The target is 5-carboxymethyl-2-hydroxymuconate isomerase from Pseudomonadota.

Target sequence: MPHIVVESTAGLLSRLDFMQIMHTIHIDLAATGHAQLGDFKSRVHACHAALAGNDPHAEFVIARLITTNPRPREVQRQMAQIIHDRLVAAINAFDSPFWWQCCVFIESAERSSYLKTDSRQQSGLTFNAAPIS

Starting minibinder sequence: SEAREELIRALEAGIENLRDQIDYYENGSGPYYYYYYYYSEYYSEEEQRRYTLRMLRRNLEYFEELLAELRQ

A model of the two together, with the target as the first chain:
């Protein structure tokens, strides 16, 4: 199931509405038809310390899209592009006085290395659900 | 609010896209990436099409429910 893990420097974190950003990312991703809306889990972490090159005032956000279901490379890039574009648009909505960067990684994990329990689905998927989570 | 309005716009665009995809899967001739295409060894093309349509319709229902909630 897709996970989106975001790490943000403090300046960007304080200026961005990450709950709204994550909601719109999930909506955009589900709209592609490559995943169900309820399959996404996203979180944002604050960087305790961060440095870009030799600039202690630079800001950045890094997102990791982690999937276990195989998808063509073009689909993975489309999903990463959606995440990237929502983050960049949110940052561009204000005039930043500092150097900032937005980075998105695509990561695949082997399905055999992933365990999940969903309290609403502990008896497995129903007859109306996909045979694989 | 500005956040609420952005969410509404994303849902409206998403609903349009989902409806277009549903119509295409019901009435068109592809090409499309079926949700289960990568498991084609285990599922017939018709089974893959049926599951893909079911997933699209579930997403559409969710989007419509969220949109209705936001407009109250």
């Amino acid at each position: 199931m897709p996970h989106i893990v975001v790490e943000s420097t403090a300046g960007l974190l304080s200026r961005l509405d990450f709950m709204q950003i994550m909601h719109t990312i999930h909506i955009d991703l589900a709209a592609t038809g490559h995943a169900q809306l309820g399959d996404f889990k996203s979180r944002v972490h604050a960087c305790h310390a961060a440095l870009a090159g030799n600039d202690p005032h630079a800001e950045f956000v890094i997102a990791r899209l982690i999937t276990t279901n195989p998808r063509p490379r073009e689909v993975q890039r489309q999903m990463a592009q959606i995440i990237h574009d929502r983050l960049v648009a949110a940052i561009n909505a204000f005039d930043s006085p500092f150097w900032w960067q937005c980075c998105v990684f695509i990561e695949s994990a082997e399905r055999s290395s992933y365990l999940k329990t969903d309290s609403r689905q502990q008896s497995g998927l129903t007859f109306n659900a996909a045979p694989i989570s | 609010s500005e956040a609420r309005e952005e969410l509404i716009r994303a849902l409206e665009a998403g609903i349009e896209n989902l409806r277009d995809q549903i119509d295409y899967y019901e009435n068109g001739s592809g090409p499309y990436y079926y949700y289960y295409y990568y498991y084609s060894e285990y599922y017939s093309e018709e089974e893959q099409r049926r599951y893909t349509l079911r997933m699209l319709r579930r997403n559409l229902e969710y989007f419509e429910e969220l949109l209705a909630e936001l407009r109250q």

All structures and binding effects described here are computed, not measured.

## Step 1

A3V+L18M+R58E alters binder helix 1, where Ala3 rests against target Gln20 and Leu18 against target Ala31, and helix 3, where Arg58 grazes target Gln36. With these substitutions, the binder is predicted to fall far short of the starting design. No reliable binding mode emerges, so the responsible change cannot be identified.

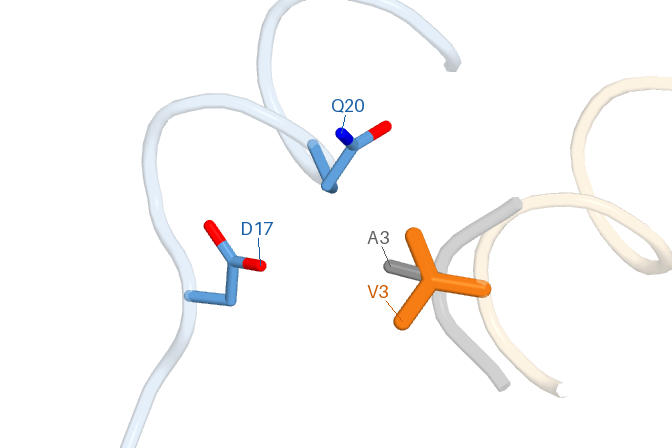
A3V near target Asp17 and Gln20, with the old side chain gray, the new one orange and target residues blue. These views use one predicted model apiece and draw its polar contacts as dashes; some don't hold up in repeat predictions, and the text doesn't count them.

## Step 2

R54N+M55V changes neighbors in binder helix 3: Arg54 brushes target Phe127, and Met55 lies against target Gly33 and Gln36. The predicted effect on binding is an improvement, and the variant becomes the working design. Asn54 has no stable target partner, while Val55 keeps the Gln36 contact. A compact side chain may settle against this loop more readily than flexible methionine, although either substitution could account for the gain.

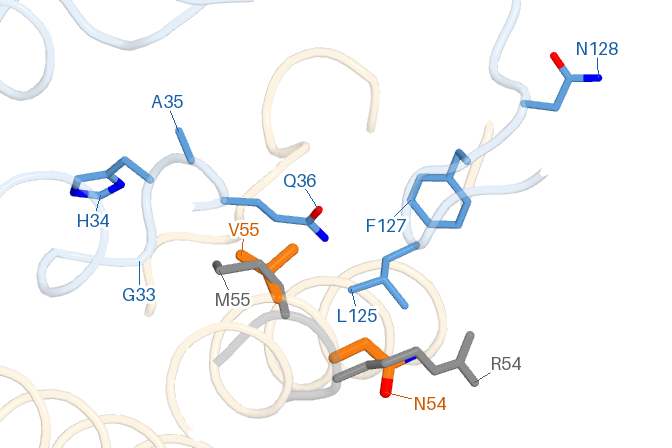
M55V and R54N with target Gly33 to Gln36 and Phe127.

## Step 3

L18F+V55I enlarges binder Leu18, which meets target Ala31, and binder Val55, which meets target Gln36. The predicted verdict is a severely impaired binder. The complex cannot be modelled with confidence; crowding by the added bulk is one possible cause.

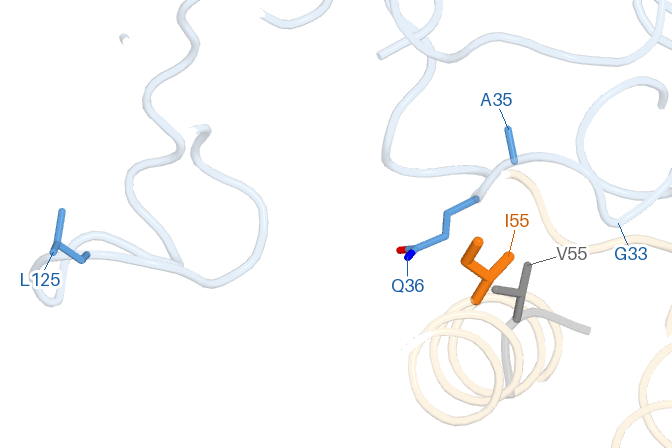
V55I beside target Gly33, Ala35 and Gln36.

## Step 4

A3L+Y38K+F63Q touches each binder helix. Ala3 contacts target Gln20, Tyr38 in helix 2 covers target Pro70, Arg71 and Pro72, and Phe63 in helix 3 sits on target Ile27, Ala30, Ala31 and Leu37. Predicted affinity declines sharply from the working design. No dependable pose is found, plausibly because polar side chains replace rings on largely nonpolar surfaces.

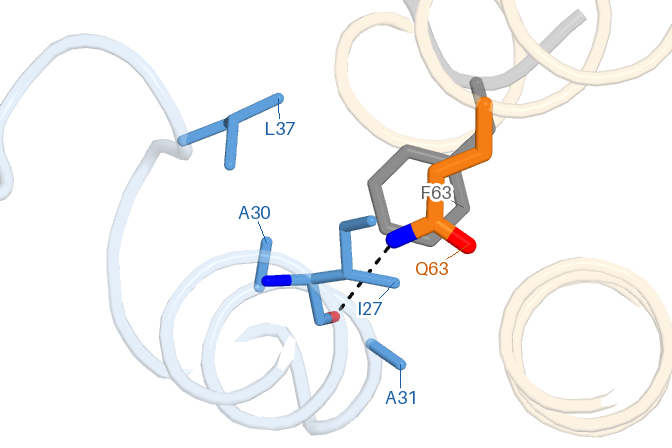
F63Q among target Ile27, Ala30, Ala31 and Leu37.

## Step 5

In E6R+Y39N+Y42R, binder Glu6 in helix 1 initially touches target Gln20 and forms a salt bridge with target Arg86. In binder helix 2, Tyr39 contacts target Pro70 and hydrogen-bonds to target Arg111, while Tyr42 has no consistent partner. The variant is predicted to bind much less tightly than the working design. The pose shifts, Arg6 retains only Gln20, and neither Asn39 nor Arg42 engages the target. Charge reversal near Arg86 and loss of the Tyr39 ring may both contribute.

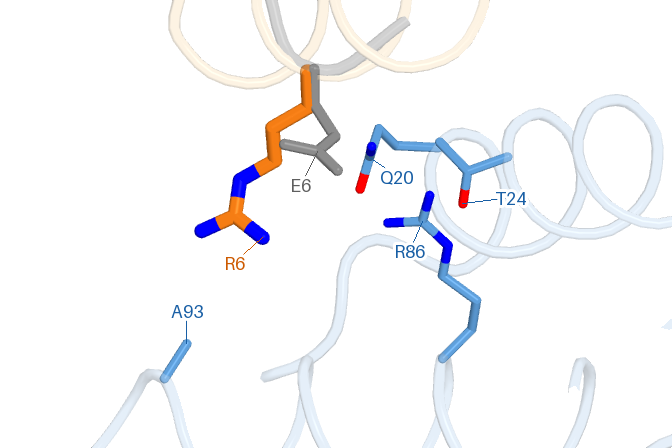
E6R near target Gln20, Thr24 and Arg86.

## Step 6

A10Q+N17K+Q48F replaces binder Ala10, on target Ile27, and Asn17, at the edge of target Ala31, both in helix 1, along with Gln48 in helix 3, which lacks a lasting contact. The resulting binder is predicted to outperform the working design and takes its place.

Gln10 lies along target Thr24 and Ile27 and hydrogen-bonds to the Thr24 backbone and to Asp28. Lys17 stays marginal, and Phe48 unengaged. The binder repositions, bringing its Tyr34 onto target Pro72 but losing the Glu6 salt bridge and the Ala3 and Glu6 contacts with target Gln20. Glutamine's reach and polar tip offer the likeliest explanation, though Gln10 is not tested alone.

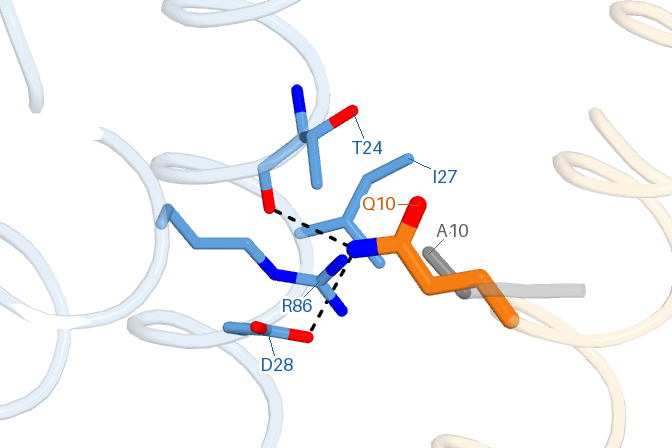
A10Q with target Thr24, Ile27, Asp28 and Arg86.

## Step 7

Y38E+N54D+N59Y replaces binder Tyr38, which spans target Pro70 to Pro72, Asn54, which skims target Gln36, and Asn59 in helix 3, which hydrogen-bonds to the backbone of target Ala30, Ala35 and Leu37. The computed effect on binding is a large reduction, with no convincing pose. Tyrosine probably cannot reproduce the close hydrogen bonding of the small amide, and glutamate is a poor match for prolines.

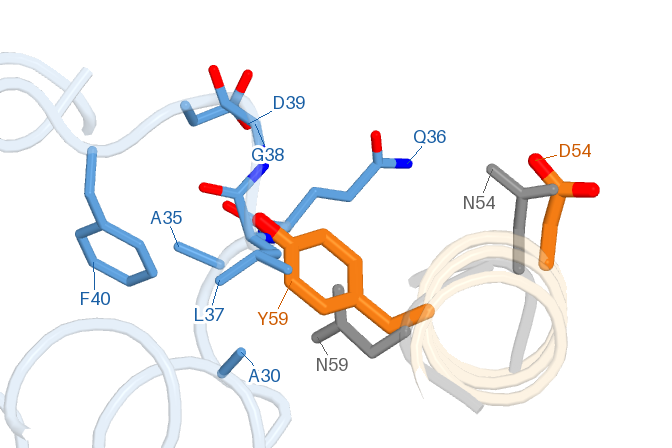
N59Y and N54D, overlaid on the earlier pose, near target Ala30 and Ala35 to Phe40.

## Step 8

K17F+Y38L exchanges binder Lys17, only lightly touching target Ala31, and binder Tyr38, which covers target Pro70 to Pro72 and hydrogen-bonds to the Arg71 backbone. The variant is predicted to be a far poorer binder. In a shifted pose, Phe17 rests on Ala31, and Leu38 on target Pro72 and Glu74, while binder Tyr34 leaves Pro72. Leucine may be an inadequate substitute for a flat ring against proline, but Phe17 could also drive the shift.

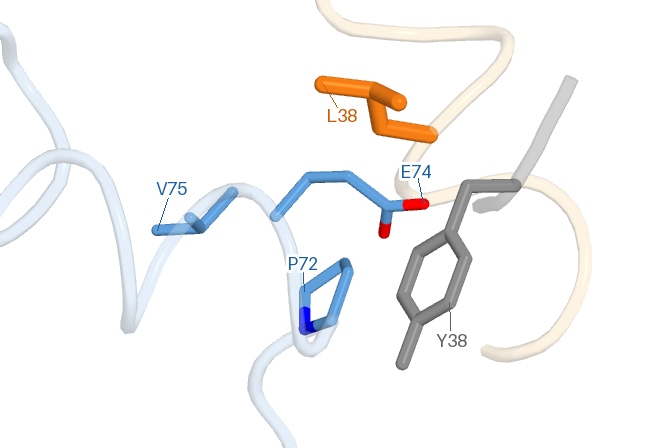
Y38L by target Pro72, Glu74 and Val75, with the old binder superimposed on the new pose.

## Step 9

L18Y+Y62F+F63Y involves binder Leu18, on target Ala31, Tyr62 in helix 3, on target Leu37, and Phe63, on the patch formed by those residues with target Ile27 and Ala30. Modelled affinity drops steeply, and the binder finds no well-defined placement. The hydroxyls added at positions 18 and 63 may be costly to bury against nonpolar side chains.

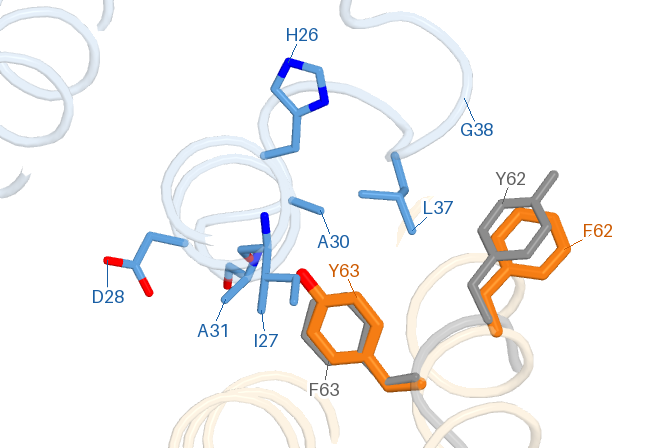
F63Y and Y62F, overlaid on the earlier pose, near target Ile27, Ala30, Ala31 and Leu37.

## Step 10

L7S+Y38R+Y39E removes binder Leu7 in helix 1, which contacts target His23, and binder Tyr38 and Tyr39, which share the target's Pro70 to Pro72 loop. The modelled complex is much weaker than that of the working design. Ser7 only grazes target Gln20, and both charged replacements disengage. Binder Tyr33 and Tyr36 move onto target Pro72 as the pose changes, suggesting that this surface prefers rings to charges.

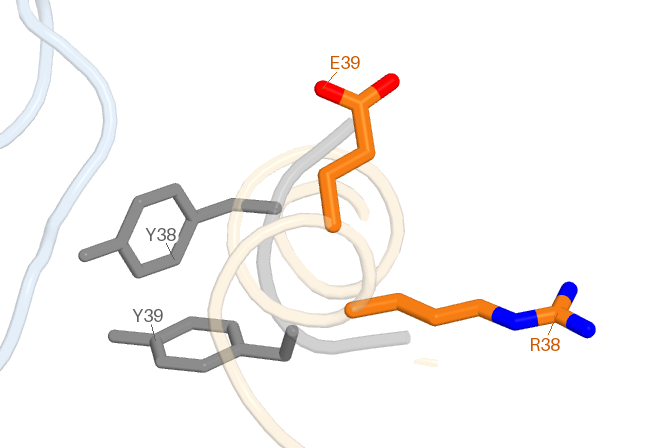
Y38R and Y39E, with the old binder superimposed on the new pose and no target residue near enough to draw.

## Step 11

L7I+Y34F+N59P alters binder Leu7, on target His23, Tyr34 in helix 2, on target His34, Pro72 and Val75, and Asn59, bonded to the target backbone. With these in place, the binder is expected to perform far below the working design, and its position is uncertain. Proline is the leading suspect, since it removes the side-chain amide and can distort helix 3.

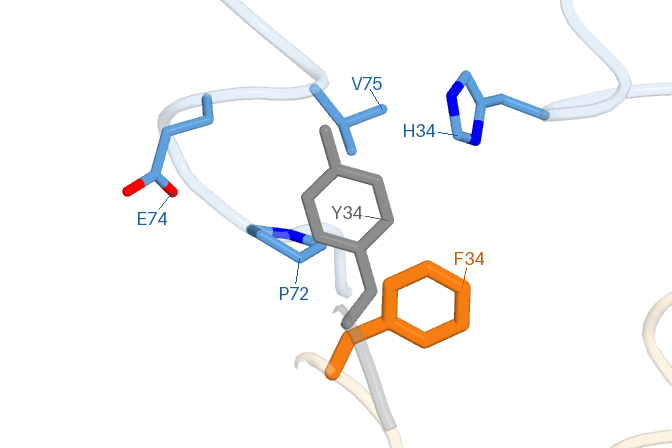
Y34F, overlaid on the earlier pose, near target His34, Pro72, Glu74 and Val75.

## Step 12

Q10K+V55A replaces binder Gln10, hydrogen-bonded to target Thr24 and Asp28, and binder Val55, which now sits against target Gly33, Ala35 and Gln36. The predicted effect is a major loss of binding, without a trustworthy pose. Lysine might pair with Asp28 but lacks glutamine's amide geometry, and alanine may leave a gap at the loop.

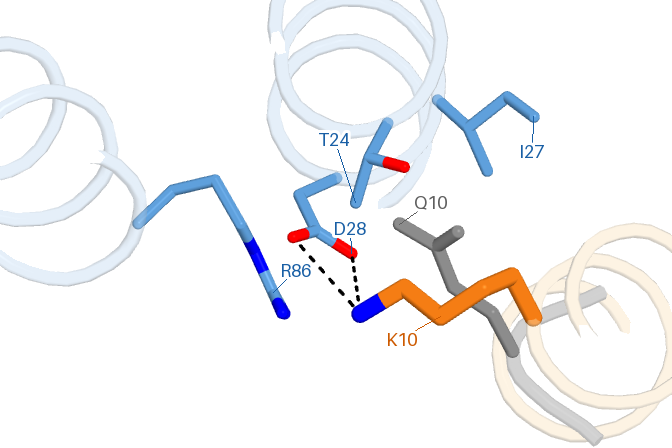
Q10K beside target Thr24, Ile27, Asp28 and Arg86.

## Step 13

Y34F+Y62V+L66F changes binder Tyr34, on target His34, Pro72 and Val75, and the helix 3 residues Tyr62 and Leu66, which respectively rest on and brush target Leu37. The predicted verdict is an improved binder, which becomes the working design.

Phe34 keeps His34 and Val75, Val62 keeps Leu37, and Phe66 reaches target His23 and Ile27. Binder Glu6 regains its salt bridge with target Arg86, while binder Tyr38 releases target Pro70 and Arg71. Phe66 plausibly extends the hydrophobic coverage, although the contributions are not separated. Retaining Y34F here also suggests that it was not the main problem in step 11.

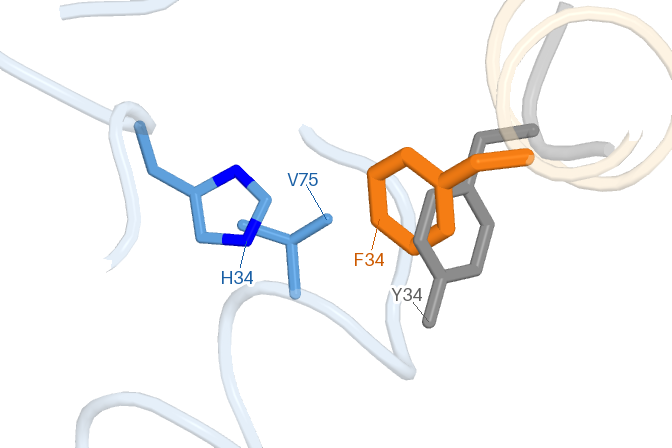
Y34F with target His34 and Val75, the old binder superimposed on the new pose.

## Step 14

Q21L+V55I+L56V replaces binder Gln21 in helix 1, hydrogen-bonded to the target Ala31 backbone, Val55, against the target's Gly33 to Gln36 loop, and Leu56, just touching target Gly33. Predicted affinity shows little departure from the working design, which is retained. Leu21 skims target Ala31 to Gly33, while Ile55 and Val56 preserve their predecessors' contacts. The Gln21 hydrogen bond appears dispensable, and the tolerance of isoleucine points toward L18F as the difficulty in step 3.

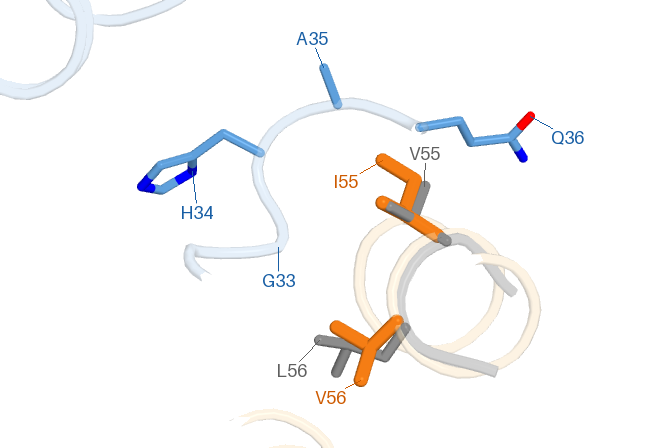
V55I and L56V along target Gly33 to Gln36.

## Step 15

L11A+G14N modifies binder helix 1, where Leu11 contacts target Ile27 and Gly14 approaches target Ala31. The variant is expected to bind far less tightly than the working design, and no credible complex forms in the model. Alanine probably uncovers Ile27, while asparagine may crowd a spot where the helices pass closely.

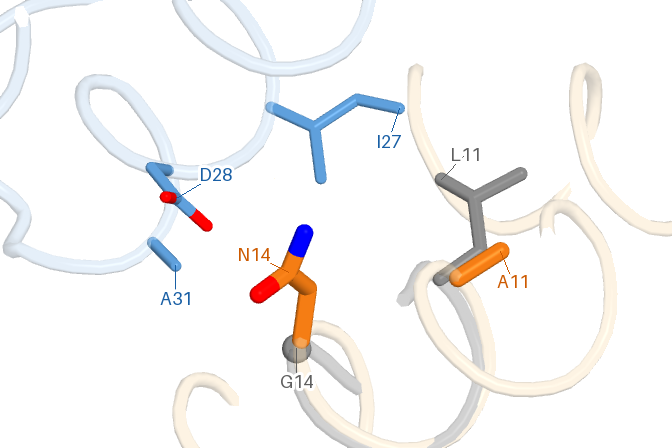
G14N and L11A, overlaid on the earlier pose, near target Ile27, Asp28 and Ala31.

## Step 16

L7P+L11A+R58M replaces binder Leu7, on target Gln20 and His23, Leu11, on target Ile27, and Arg58, on target Gln36. This binder is predicted to trail the working design by a wide margin and has no reliable pose. Removing both leucines likely strips the nonpolar face of helix 1, which proline may also bend.

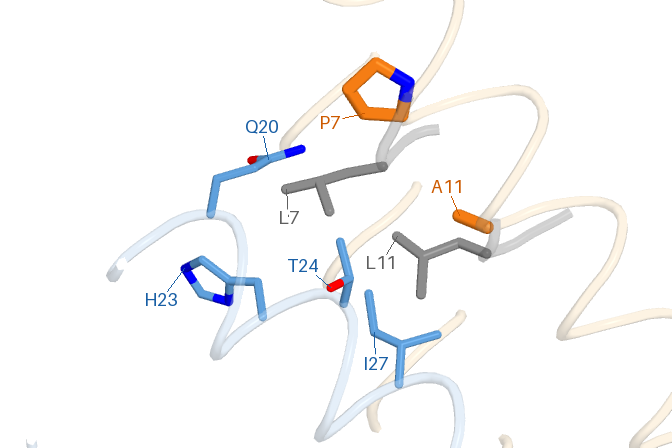
L7P and L11A, overlaid on the earlier pose, near target Gln20, His23, Thr24 and Ile27.

## Step 17

Q21L+V55I revisits binder Gln21, bonded to the target Ala31 backbone, and Val55, on target Gly33, Ala35 and Gln36, this time leaving Leu56 intact. The predicted effect is roughly neutral, and the working design stands. Leu21 touches the target only lightly, Ile55 holds the same loop, and binder Phe66 loses target Ile27. The resemblance to step 14 suggests that L56V matters little.

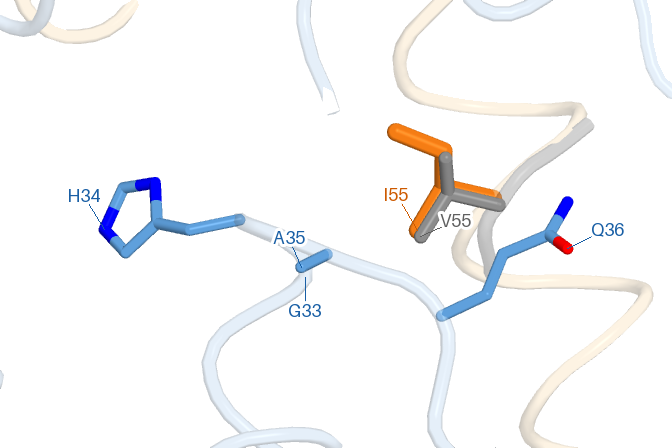
V55I against target Gly33 to Gln36.

## Step 18

K17I+V55A+F63V alters binder Lys17, now resting on target Ala31, Val55, on the target's Gly33 to Gln36 loop, and Phe63, on target Ile27, Ala30, Ala31 and Leu37. The computed verdict is a greatly weakened binder with no dependable placement. Shrinking positions 55 and 63 probably leaves the interface underfilled, even though both remain hydrophobic.

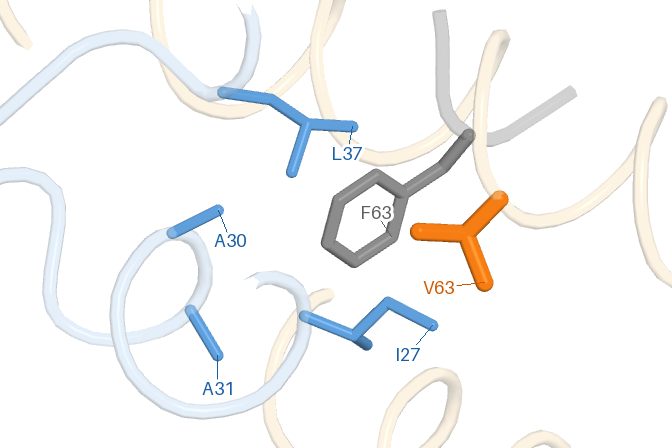
F63V facing target Ile27, Ala30, Ala31 and Leu37.

## Step 19

E6F+L7Y+Y51E replaces binder Glu6, bonded to target Gln20 and Arg86, Leu7, on target Gln20 and His23, and Tyr51 in helix 3, which covers target Pro131 and Ile132 and hydrogen-bonds to the latter's backbone. Predicted affinity falls far below the working design. Phe6 and Tyr7 touch Gln20 and His23, but the salt bridge disappears, Glu51 disengages, and binder Gln10 loses target Ile27 and its Thr24 hydrogen bond. The new rings may displace helix 1, while glutamate poorly suits the nonpolar target tail.

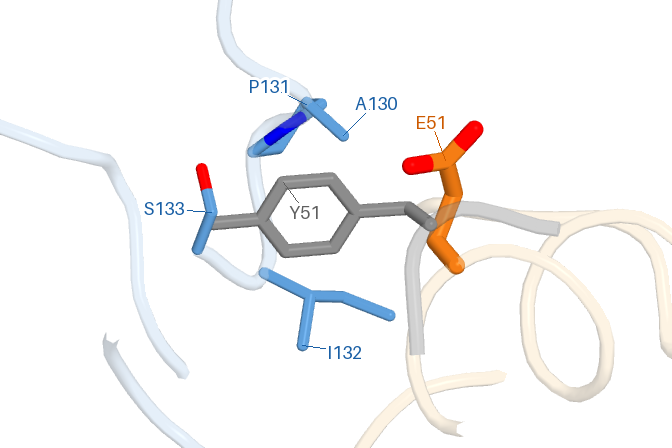
Y51E near target Ala130 to Ser133.

## Final design and target preferences

The best design comes from step 13 and carries R54N+M55V, A10Q+N17K+Q48F and Y34F+Y62V+L66F. It has a confidently modelled interface and is predicted to bind far better than the starting design.

Final sequence: SEAREELIRQLEAGIEKLRDQIDYYENGSGPYYFYYYYYSEYYSEEEFRRYTLNVLRRNLEVFEEFLAELRQ

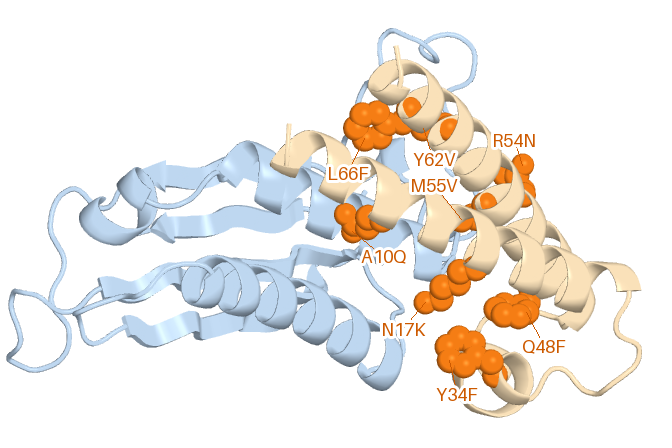
The final complex, with the target pale blue, the binder pale orange and side chains differing from the start shown as orange spheres.

The predictions favor a hydrophobic center over target His23, Ile27, Ala30, Ala31 and Leu37, supplied by binder leucines at 7, 11 and 18, phenylalanines at 63 and 66, and valine at 62. Valine or isoleucine at binder position 55 suits the adjoining loop. The favored polar contacts come from binder Asn59 to that region's backbone, Gln10 to target Thr24 and Asp28, and, less consistently, Glu6 to target Arg86. At the edges, aromatic rings are preferred: binder Phe34, Tyr38, Tyr39 and Tyr42 around target His34, Pro70, Pro72 and Val75, and binder Tyr43 and Tyr51 on the target's tail.

Because substitutions come in groups, individual assignments remain inferences. The predictions argue against charges in place of the contacting tyrosines, prolines within the helices, bulk at binder positions 14, 18 and 59, alanine at 11 or 55, and smaller or more polar side chains at 63.